The target is an SH3b domain-containing protein from Pseudomonadota. Its site is a surface of strands and adjoining loops, with nonpolar side chains among charged ones.

Target sequence: MSGIPNLRIPRPAPLFLGSLLLLGNPAANALDFRTTSRPALLYTAPSNTAGKVAIAGSGLPLEVVVDTENWAKVRDHSGRLAWIEKAALGGSRNVVVKAETSLVRTQPRPDAEVAFRVARGVLLGVTGEPDAYGWLPVKHADGMAGWLPLHEVWGR

Starting minibinder, 65 residues: MIPPPSSKDIKFEVKLIIEYMGDPSEEEEKELEKVIIEFFEENHTGHIPLPELLKKFKRRKKRKR

In silico complex, binder last:
């Protein structure tokens, strides 16, 4: 706790190690990203008789903005909104490159060698959590792997 | 770069297009697979707008006469 408590005054507890495990809270406002596990129709409404507007390809990250029993309203990386059957959401986590060009590096450092380059719109599989400096471990479908800055992607 | 759709994904995409356009012939199904591949190669996207895809399909059918 800081020296000035701003909530109900907790009684001090003797903590032998100073284990402030409370500092490990995950982000409270993380967006609900899911990934298509197969190609799926996108609809104008949460009904299989509604208008069909597009196909979302397999492995596409989508932000769930409305979650119902059988349908999700989703936003894609371009801001398009549509309805999708939830049965199609369950793929492994991917991200979409939103930077014009992103350099995927062999180590999570800006001075590391470039393993490969990716353009805006490219899908990459997420293979772990970002590090403390915002480097995300990723893998391309062709098997090449590396690290890129978390803020250059969408879908995590 | 952007990976192409797998053969499995292309076949599944054809099934979804059939739900949109009605029952095509077996020849039309094969042609739809080719149109999906062409669309991906031209656009490199995981989002396929159905009206544009059908327009491309109809143009392709006209050229095969």
């Amino acid at each position: 706790m800081s020296g000035i408590p701003n909530l109900r005054i907790p009684r001090p507890a003797p903590l032998f190690l100073g284990s402030l495990l409370l500092l490990g809270n995950p982000a409270a406002n993380a967006l609900d990203f899911r990934t298509t596990s197969r190609p799926a129709l996108l609809y104008t409404a949460p009904s299989n008789t509604a208008g069909k507007v597009a196909i979302a390809g397999s492995g596409l990250p989508l932000e769930v903005v409305v979650d119902t029993e059988n349908w999700a309203k989703v936003r894609d990386h371009s801001g398009r909104l549509a309805w999708i059957e939830k049965a199609a959401l369950g793929g492994s986590r991917n991200v979409v490159v939103k930077a014009e060009t992103s350099l995927v590096r062999t180590q999570p450092r800006p001075d590391a060698e470039v393993a490969f380059r990716v353009a805006r719109g490219v899908l990459l599989g997420v293979t772990g959590e970002p590090d403390a400096y915002g480097w995300l471990p990723v893998k391309h479908a062709d098997g090449m792997a590396g690290w890129l800055p978390l803020h250059e992607v969408w879908g995590r | 770069m952007i990976p192409p759709p797998s053969s499995k994904d292309i076949k599944f995409e054809v099934k979804l297009i059939i739900e949109y356009m009605g029952d095509p012939s077996e020849e039309e199904e094969k042609e739809l697979e080719k149109v999906i591949i062409e669309f991906f190669e031209e656009n490199h996207t995981g989002h396929i707008p159905l009206p544009e895809l059908l327009k491309k399909f109809k143009r392709r059918k006209k050229r095969k006469r």

At the start, the binder's first helix lies across target P39, L41 and I55, its short strand pairs with the backbone of target I55, and its N-terminal loop reaches target H140. Below, target residues are always marked as such, and all others belong to the binder. Every structure and outcome here is a computed prediction, with no experimental measurement behind it.

## Trial 1

Problem: Would F12I, L16W and P49Y likely compromise the binder's hold on the target?

Solution: Yes, the predicted hold is far weaker, so the start remains the running best. In the first helix, F12 rests against target R38 and P39, and L16 against target P39, A40, L41 and I55. Strand residue P49 only grazes the target. The variant cannot be placed reliably, though tryptophan may be too bulky for leucine's place.

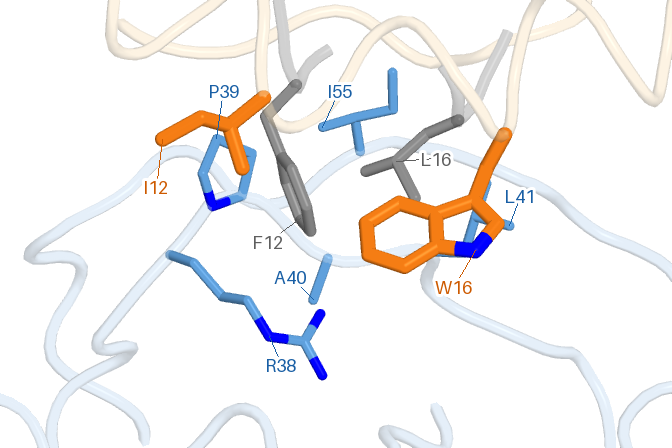
L16W and F12I, overlaid on the earlier pose near target R38, P39, L41 and I55, with old side chains gray, new ones orange and target residues blue. Only one of the repeated predictions is pictured each time, with dashes for its possible hydrogen bonds; the text counts only contacts that most of the models share.

## Trial 2

Problem: Is the binder predicted to bind better with D9E, E13A and E19R?

Solution: No, far worse. All three sit in the first helix, where D9 meets target P39, E13 meets target P39 and I55, and E19 brushes target L41. No dependable complex emerges, so the contacts cannot single out a cause.

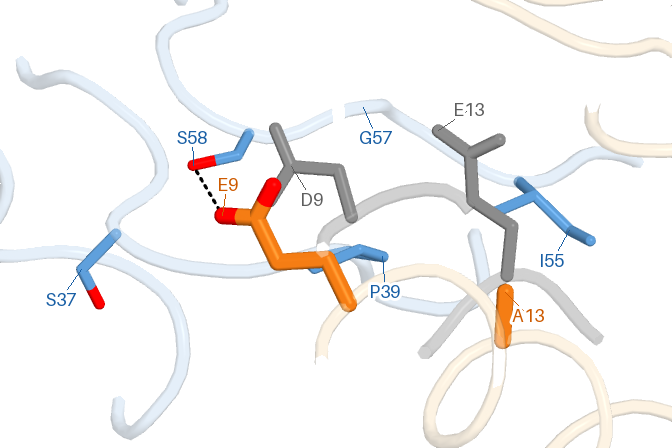
D9E and E13A beside target P39, I55 and S58.

## Trial 3

Problem: With D9E, F12E, L16V and I48V, does the modelled binder become less sticky toward the target?

Solution: Yes, far less sticky in the prediction, and its placement is uncertain. Glutamate puts a charge where the F12 ring covered target P39, while valines shorten L16 and the strand's I48. Lost nonpolar contact is a plausible cause.

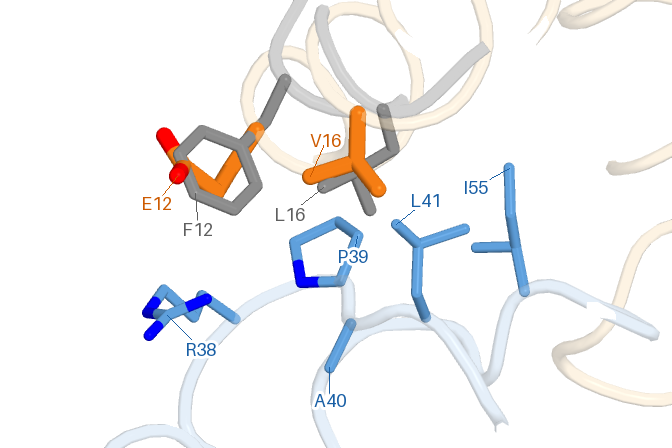
L16V and F12E, overlaid on the earlier pose near target R38, P39 and L41.

## Trial 4

Problem: What do P3Q, H47L and R65Q do to the interaction with the target?

Solution: They tighten the predicted interaction, and all three enter the running best. On the strand, H47 lay against target A54 and R80, whereas L47 nestles among target L42, A54, L60 and D76. Leucine plausibly suits this largely nonpolar patch, although its effect is not isolated. Q3 keeps target H140 but leaves target A141, M1 settles against target H140 and M144, and position 65 still has no lasting contact.

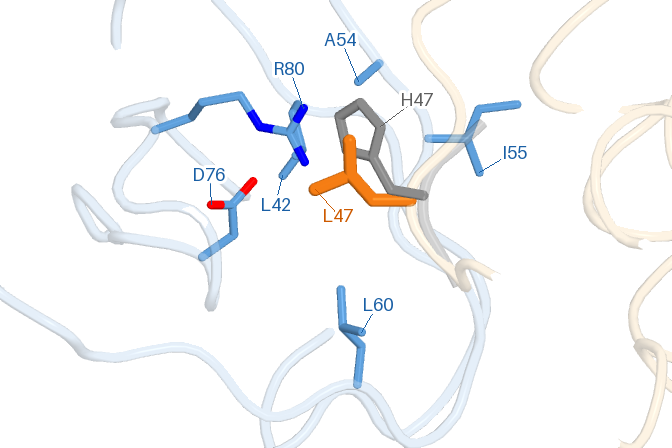
H47L among target L42, A54, L60, D76 and R80.

## Trial 5

Problem: D9N, L16I, G46M and L50E would impair recognition of the target. True?

Solution: True, predicted recognition is badly impaired, with no trustworthy arrangement of the pair. L50, in the third helix, normally lies along target K52 to I55 and bonds to the backbone of target V53. A carboxylate is probably costly to bury there, but the changes in the first helix and at loop residue G46 may also contribute.

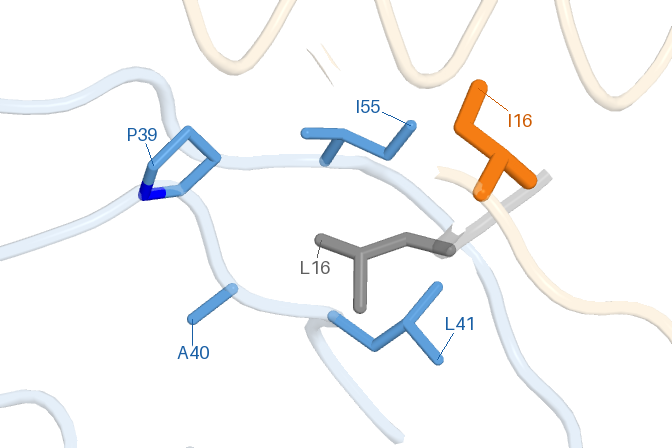
L16I, overlaid on the earlier pose near target P39, A40, L41 and I55.

## Trial 6

Problem: Would D9E, F12I and I48S likely weaken the binder's hold?

Solution: Yes, a weaker hold is predicted. E9 adds a hydrogen bond to target S58, and S48 keeps the backbone bond to target I55. However, I12 does not reach target R38 as the ring did, and M1 and Q3 let go of target H140. These losses may outweigh the new bond.

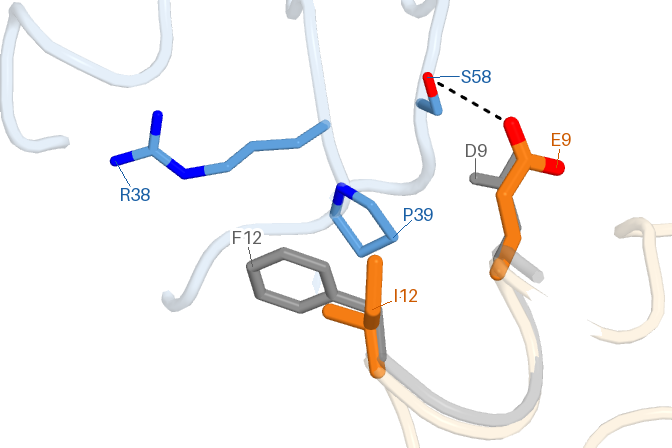
D9E and F12I beside target R38, P39 and S58.

## Trial 7

Problem: Does predicted binding improve with M1L, F12D and I18V?

Solution: No, it worsens. Residue 1 moves from target H140 and M144 to target R117, V118 and A119, and I2 gains backbone bonds there. Meanwhile D12 loses target R38, D9 loses target P39 and E19 loses target L41, suggesting a poorly seated helix. Position 18 stays out of contact.

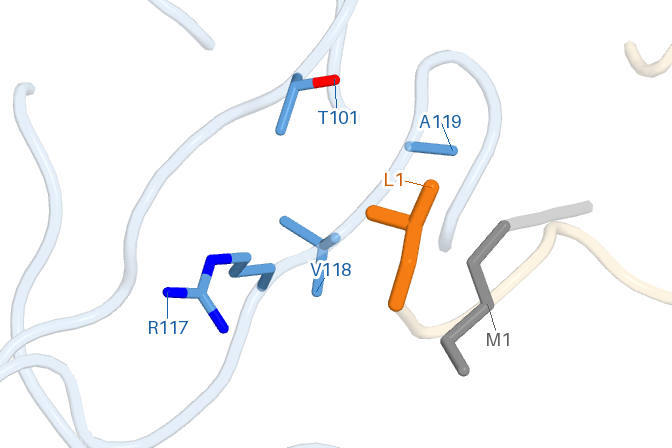
M1L near target R117, V118 and A119, with the old binder overlaid on the new pose.

## Trial 8

Problem: With I2A, E13M and L50D, is the binder expected to become less sticky?

Solution: Yes, much less sticky by prediction, with no clear docking position. I2 had touched target V122, and E13 target P39 and I55. As in trial 5, an acid replaces L50 beside target V53 and I55, a likely mismatch that is not tested alone.

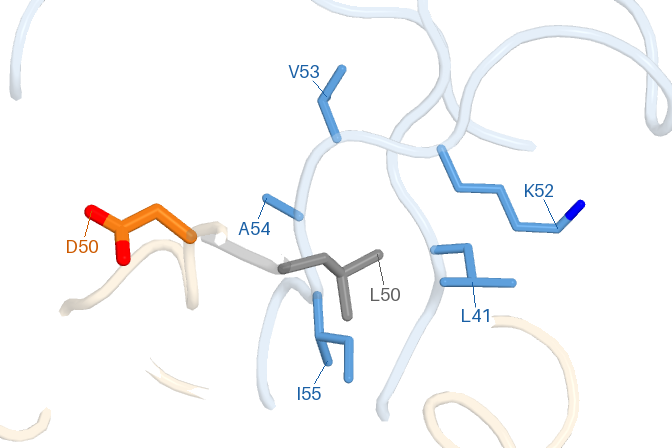
L50D, overlaid on the earlier pose near target K52, V53, A54 and I55.

## Trial 9

Problem: How do Q3Y, L16Y and L47N affect the interaction?

Solution: They greatly loosen the predicted interaction, and the new contacts cannot be trusted. Asparagine brings a polar amide to the patch around target L42 and L60, and tyrosine may crowd L16's place by target L41. The part played by Y3, replacing a contact with target H140, is unclear.

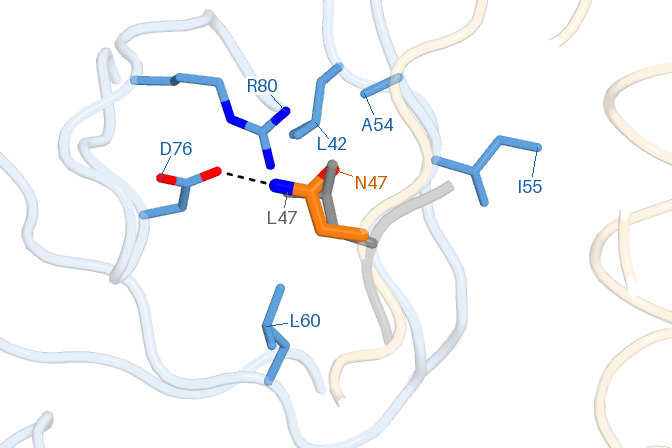
L47N among target L42, A54, L60 and D76.

## Trial 10

Problem: M1L, H44N and P49D would impair recognition. True?

Solution: Not true; predicted recognition improves, and this variant becomes the running best. L1 keeps target H140 and M144 while adding target F116 and a backbone bond to target R117. H44 and P49 made only glancing contacts, but loop residue N44 hydrogen-bonds to the backbone of target R120, and D49 forms a salt bridge with target R80. Any of these gains could offset Q3 leaving target H140.

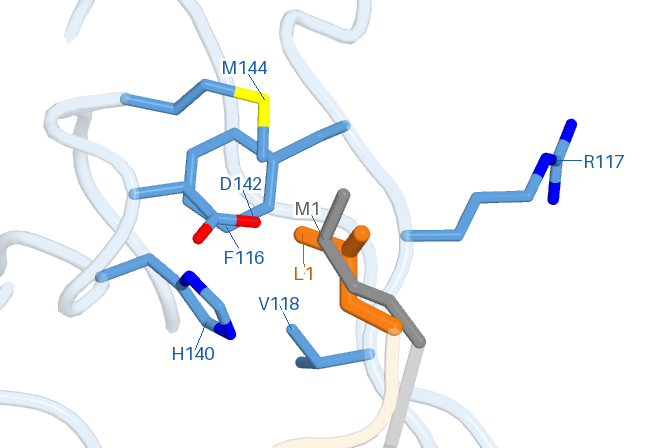
M1L beside target F116, R117, H140 and M144.

## Trial 11

Problem: Would I2R, F40I and G46P likely compromise the hold?

Solution: Unlikely; the predicted hold stays about the same, and the substitutions are not kept. P46 retains glycine's backbone bond to target G57 and adds contact with target L123. R2 gains a backbone hydrogen bond with target H140, while L1 loses target M144. Position 40, in the second helix, stays off the interface.

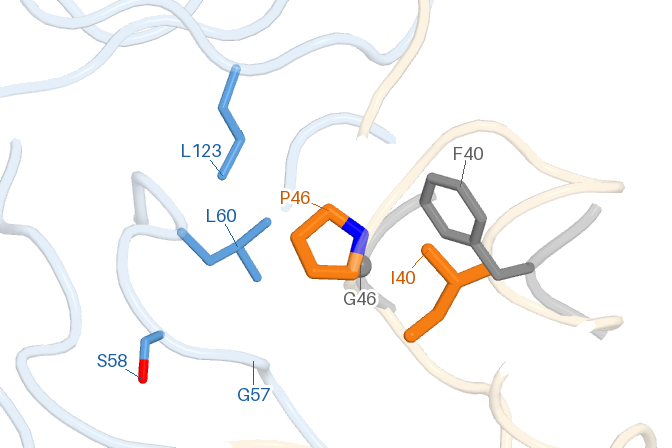
G46P and F40I, with target G57, L60 and L123.

## Trial 12

Problem: Is binding expected to be better with E13M, V14L, E19G and G46P?

Solution: No, about the same, so the running best stands. P46 fits against target G57, L60 and L123, M13 keeps target P39, and position 14 has no lasting contact. G19 gives up target L41 and L16 loses target I55, so gains and losses may cancel.

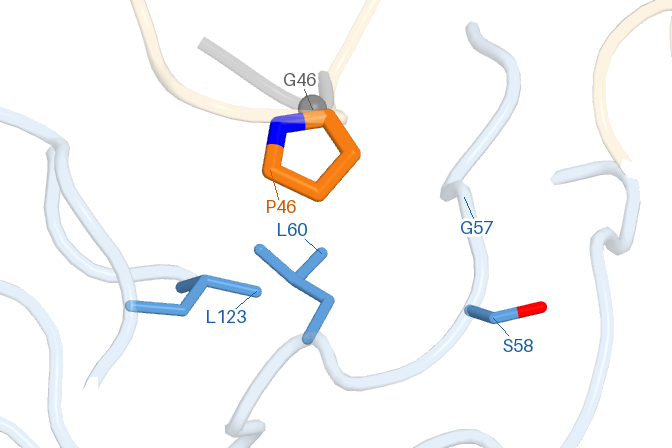
G46P beside target G57, L60 and L123.

## Trial 13

Problem: With F12Y, L16M, N44E and L50I, does the modelled binder become less sticky?

Solution: Yes, far less sticky in the model, and the binder shifts on the target. Y12 loses target R38, M16 loses target P39 and I55, and L1 leaves target F116, R117 and H140. I50 keeps leucine's contacts, and E44 trades a bond to the backbone of target R120 for a salt bridge, which apparently cannot compensate.

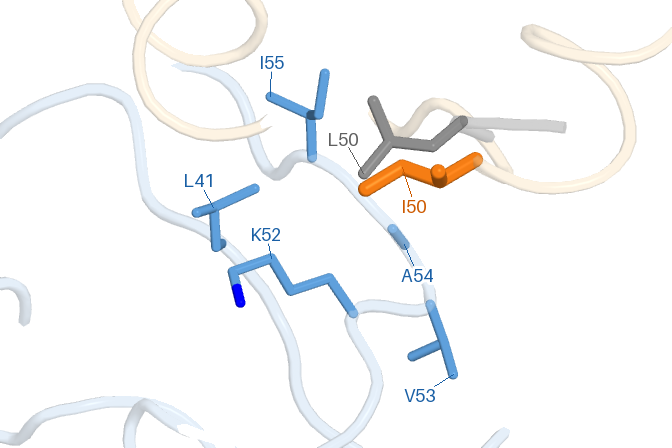
L50I along target K52, V53, A54 and I55.

## Trial 14

Problem: What do P4R, F12E and I48V do to the interaction?

Solution: They loosen the predicted interaction sharply. E12 loses target R38 despite their opposite charges, suggesting that the ring's broad surface matters more than charge pairing. V48 keeps its backbone bond but no longer rests against target I55. In the N-terminal loop, R4 only skims target V122, and I2 replaces L1 at target F116 and R117.

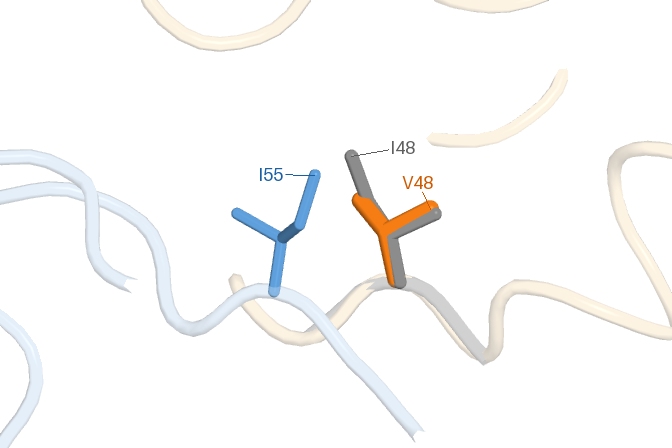
I48V beside target I55.

## Trial 15

Problem: I2R, E13M, V35T and I48V would impair recognition. True?

Solution: Not true; predicted recognition stays steady, and nothing is carried forward. M13 reaches target I55, while V48 and L16 stop resting against it, perhaps an even exchange. Neither R2 nor the second helix's T35 makes a lasting contact.

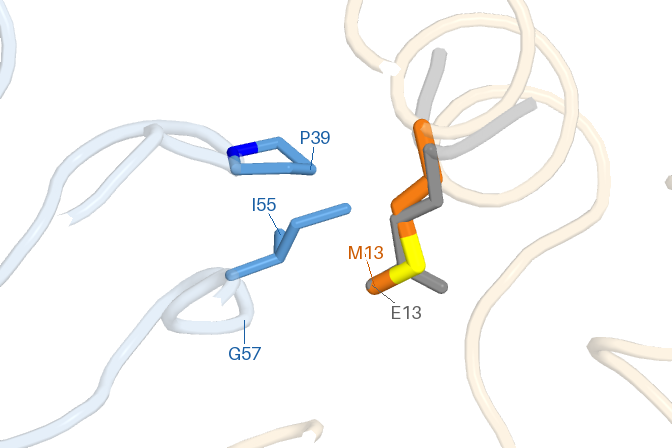
E13M beside target P39, I55 and G57.

## Trial 16

Problem: Would L1T, I2Y, F12V and D49W likely weaken the hold?

Solution: Yes, the predicted hold weakens greatly. T1 loses leucine's backbone bond to target R117 and, like Y2, makes only faint contact. V12 falls short of target R38. W49 lies against target V53, A54 and R80 but cannot form a salt bridge, and E52 pairing with target R80 instead does not rescue the design.

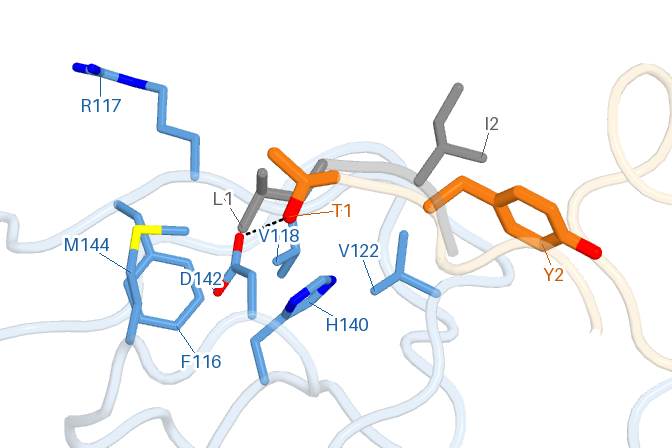
L1T and I2Y near target F116, R117, V122 and H140.

## Trial 17

Problem: Is the binder predicted to bind better with F12Y, N44D and D49E?

Solution: No, far worse. Y12 keeps the ring's contacts and adds a hydrogen bond to target R38, and E49 preserves the salt bridge with target R80. But D44 loses the bond to the backbone of target R120, plausibly because aspartate lacks asparagine's hydrogen-bond donor. L1 also leaves target F116, R117 and H140, for no obvious local reason.

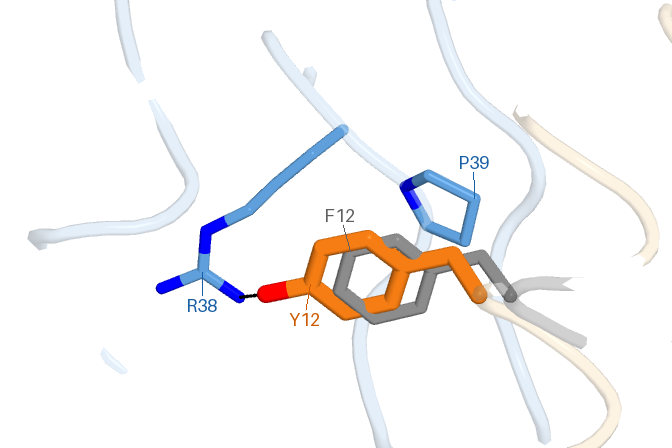
F12Y beside target R38 and P39.

## Trial 18

Problem: With E13M, I17A, G46P and I48V, is the binder expected to become less sticky?

Solution: No, it is predicted to become far stickier, and all four join the running best. M13 spans target P39, I55 and G57, where E13 met only the first. A17 and V48 ease away from target I55, though the strand's backbone bond survives. P46 rests against target G57 and L123, D9 bonds to target S58, and N44 gains target G121 and V122.

E13M, G46P and I48V have each appeared in neutral variants, and only I17A is new. Alanine may make room for methionine around target I55, and L16 keeps that contact here, unlike in trials 12 and 15. Still, the credit belongs to the combination.

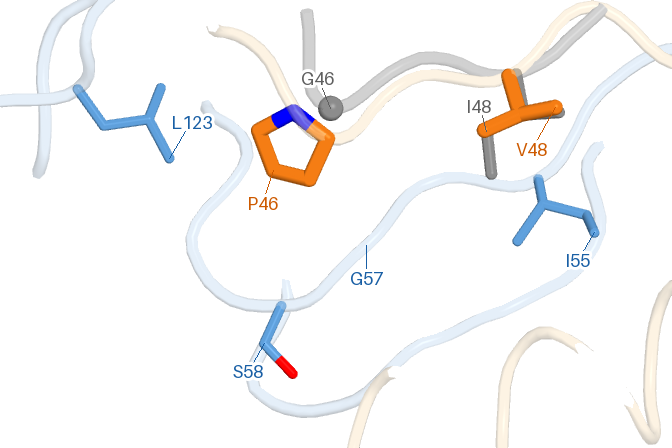
G46P and I48V beside target I55, G57 and L123.

## Trial 19

Problem: What do L1I, E19D and L50V do to the interaction?

Solution: They loosen the predicted interaction and are not kept. I1 preserves leucine's contacts and adds target M144. The shorter D19 loses target L41, and V50 loses target I55, so reduced reach is the likelier explanation.

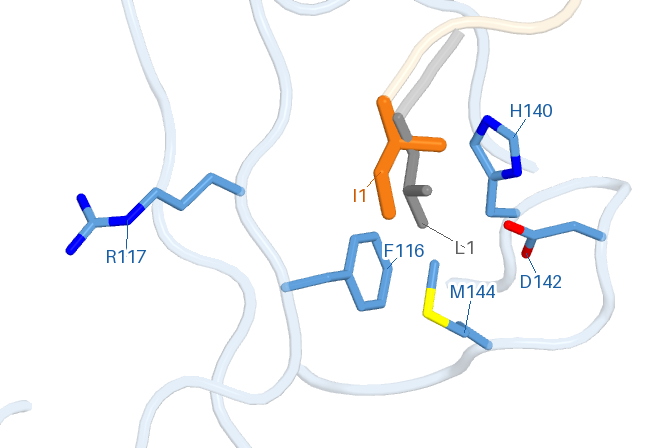
L1I beside target F116, R117, H140 and M144.

## What the target wants

The best design overall comes from trial 18 and is predicted to bind far better than the start, with a confidently modelled interface. It carries M1L, P3Q, E13M, I17A, H44N, G46P, H47L, I48V, P49D and R65Q.

Final sequence: LIQPPSSKDIKFMVKLAIEYMGDPSEEEEKELEKVIIEFFEENNTPLVDLPELLKKFKRRKKRKQ

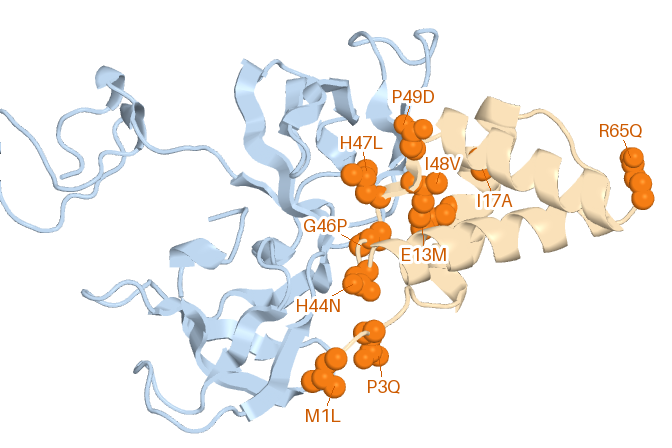
The final complex, with the target pale blue, the binder pale orange and side chains that differ from the start as orange spheres.

Because substitutions always come in groups, preferences at single positions are inferences. The predictions favor a nonpolar core: F12 against target R38 and P39, L16 over target L41 and I55, L47 by target L60, and L50 along target V53 to I55. Backbone bonds from positions 46, 48 and 50 to target G57, I55 and V53 align that core. M13 and P46 are favored in company with the smaller A17 and V48.

Around the core, the predictions favor a nonpolar residue 1 by target F116 and H140, an amide at 44 for the backbone of target R120, and aspartate at 49 facing target R80. They argue against acids at 50, a polar residue at 47, and even conservative replacements of F12, L16 or L50, all of which appear only in poorer variants. An added hydrogen bond or salt bridge is not expected to make up for disturbing that core.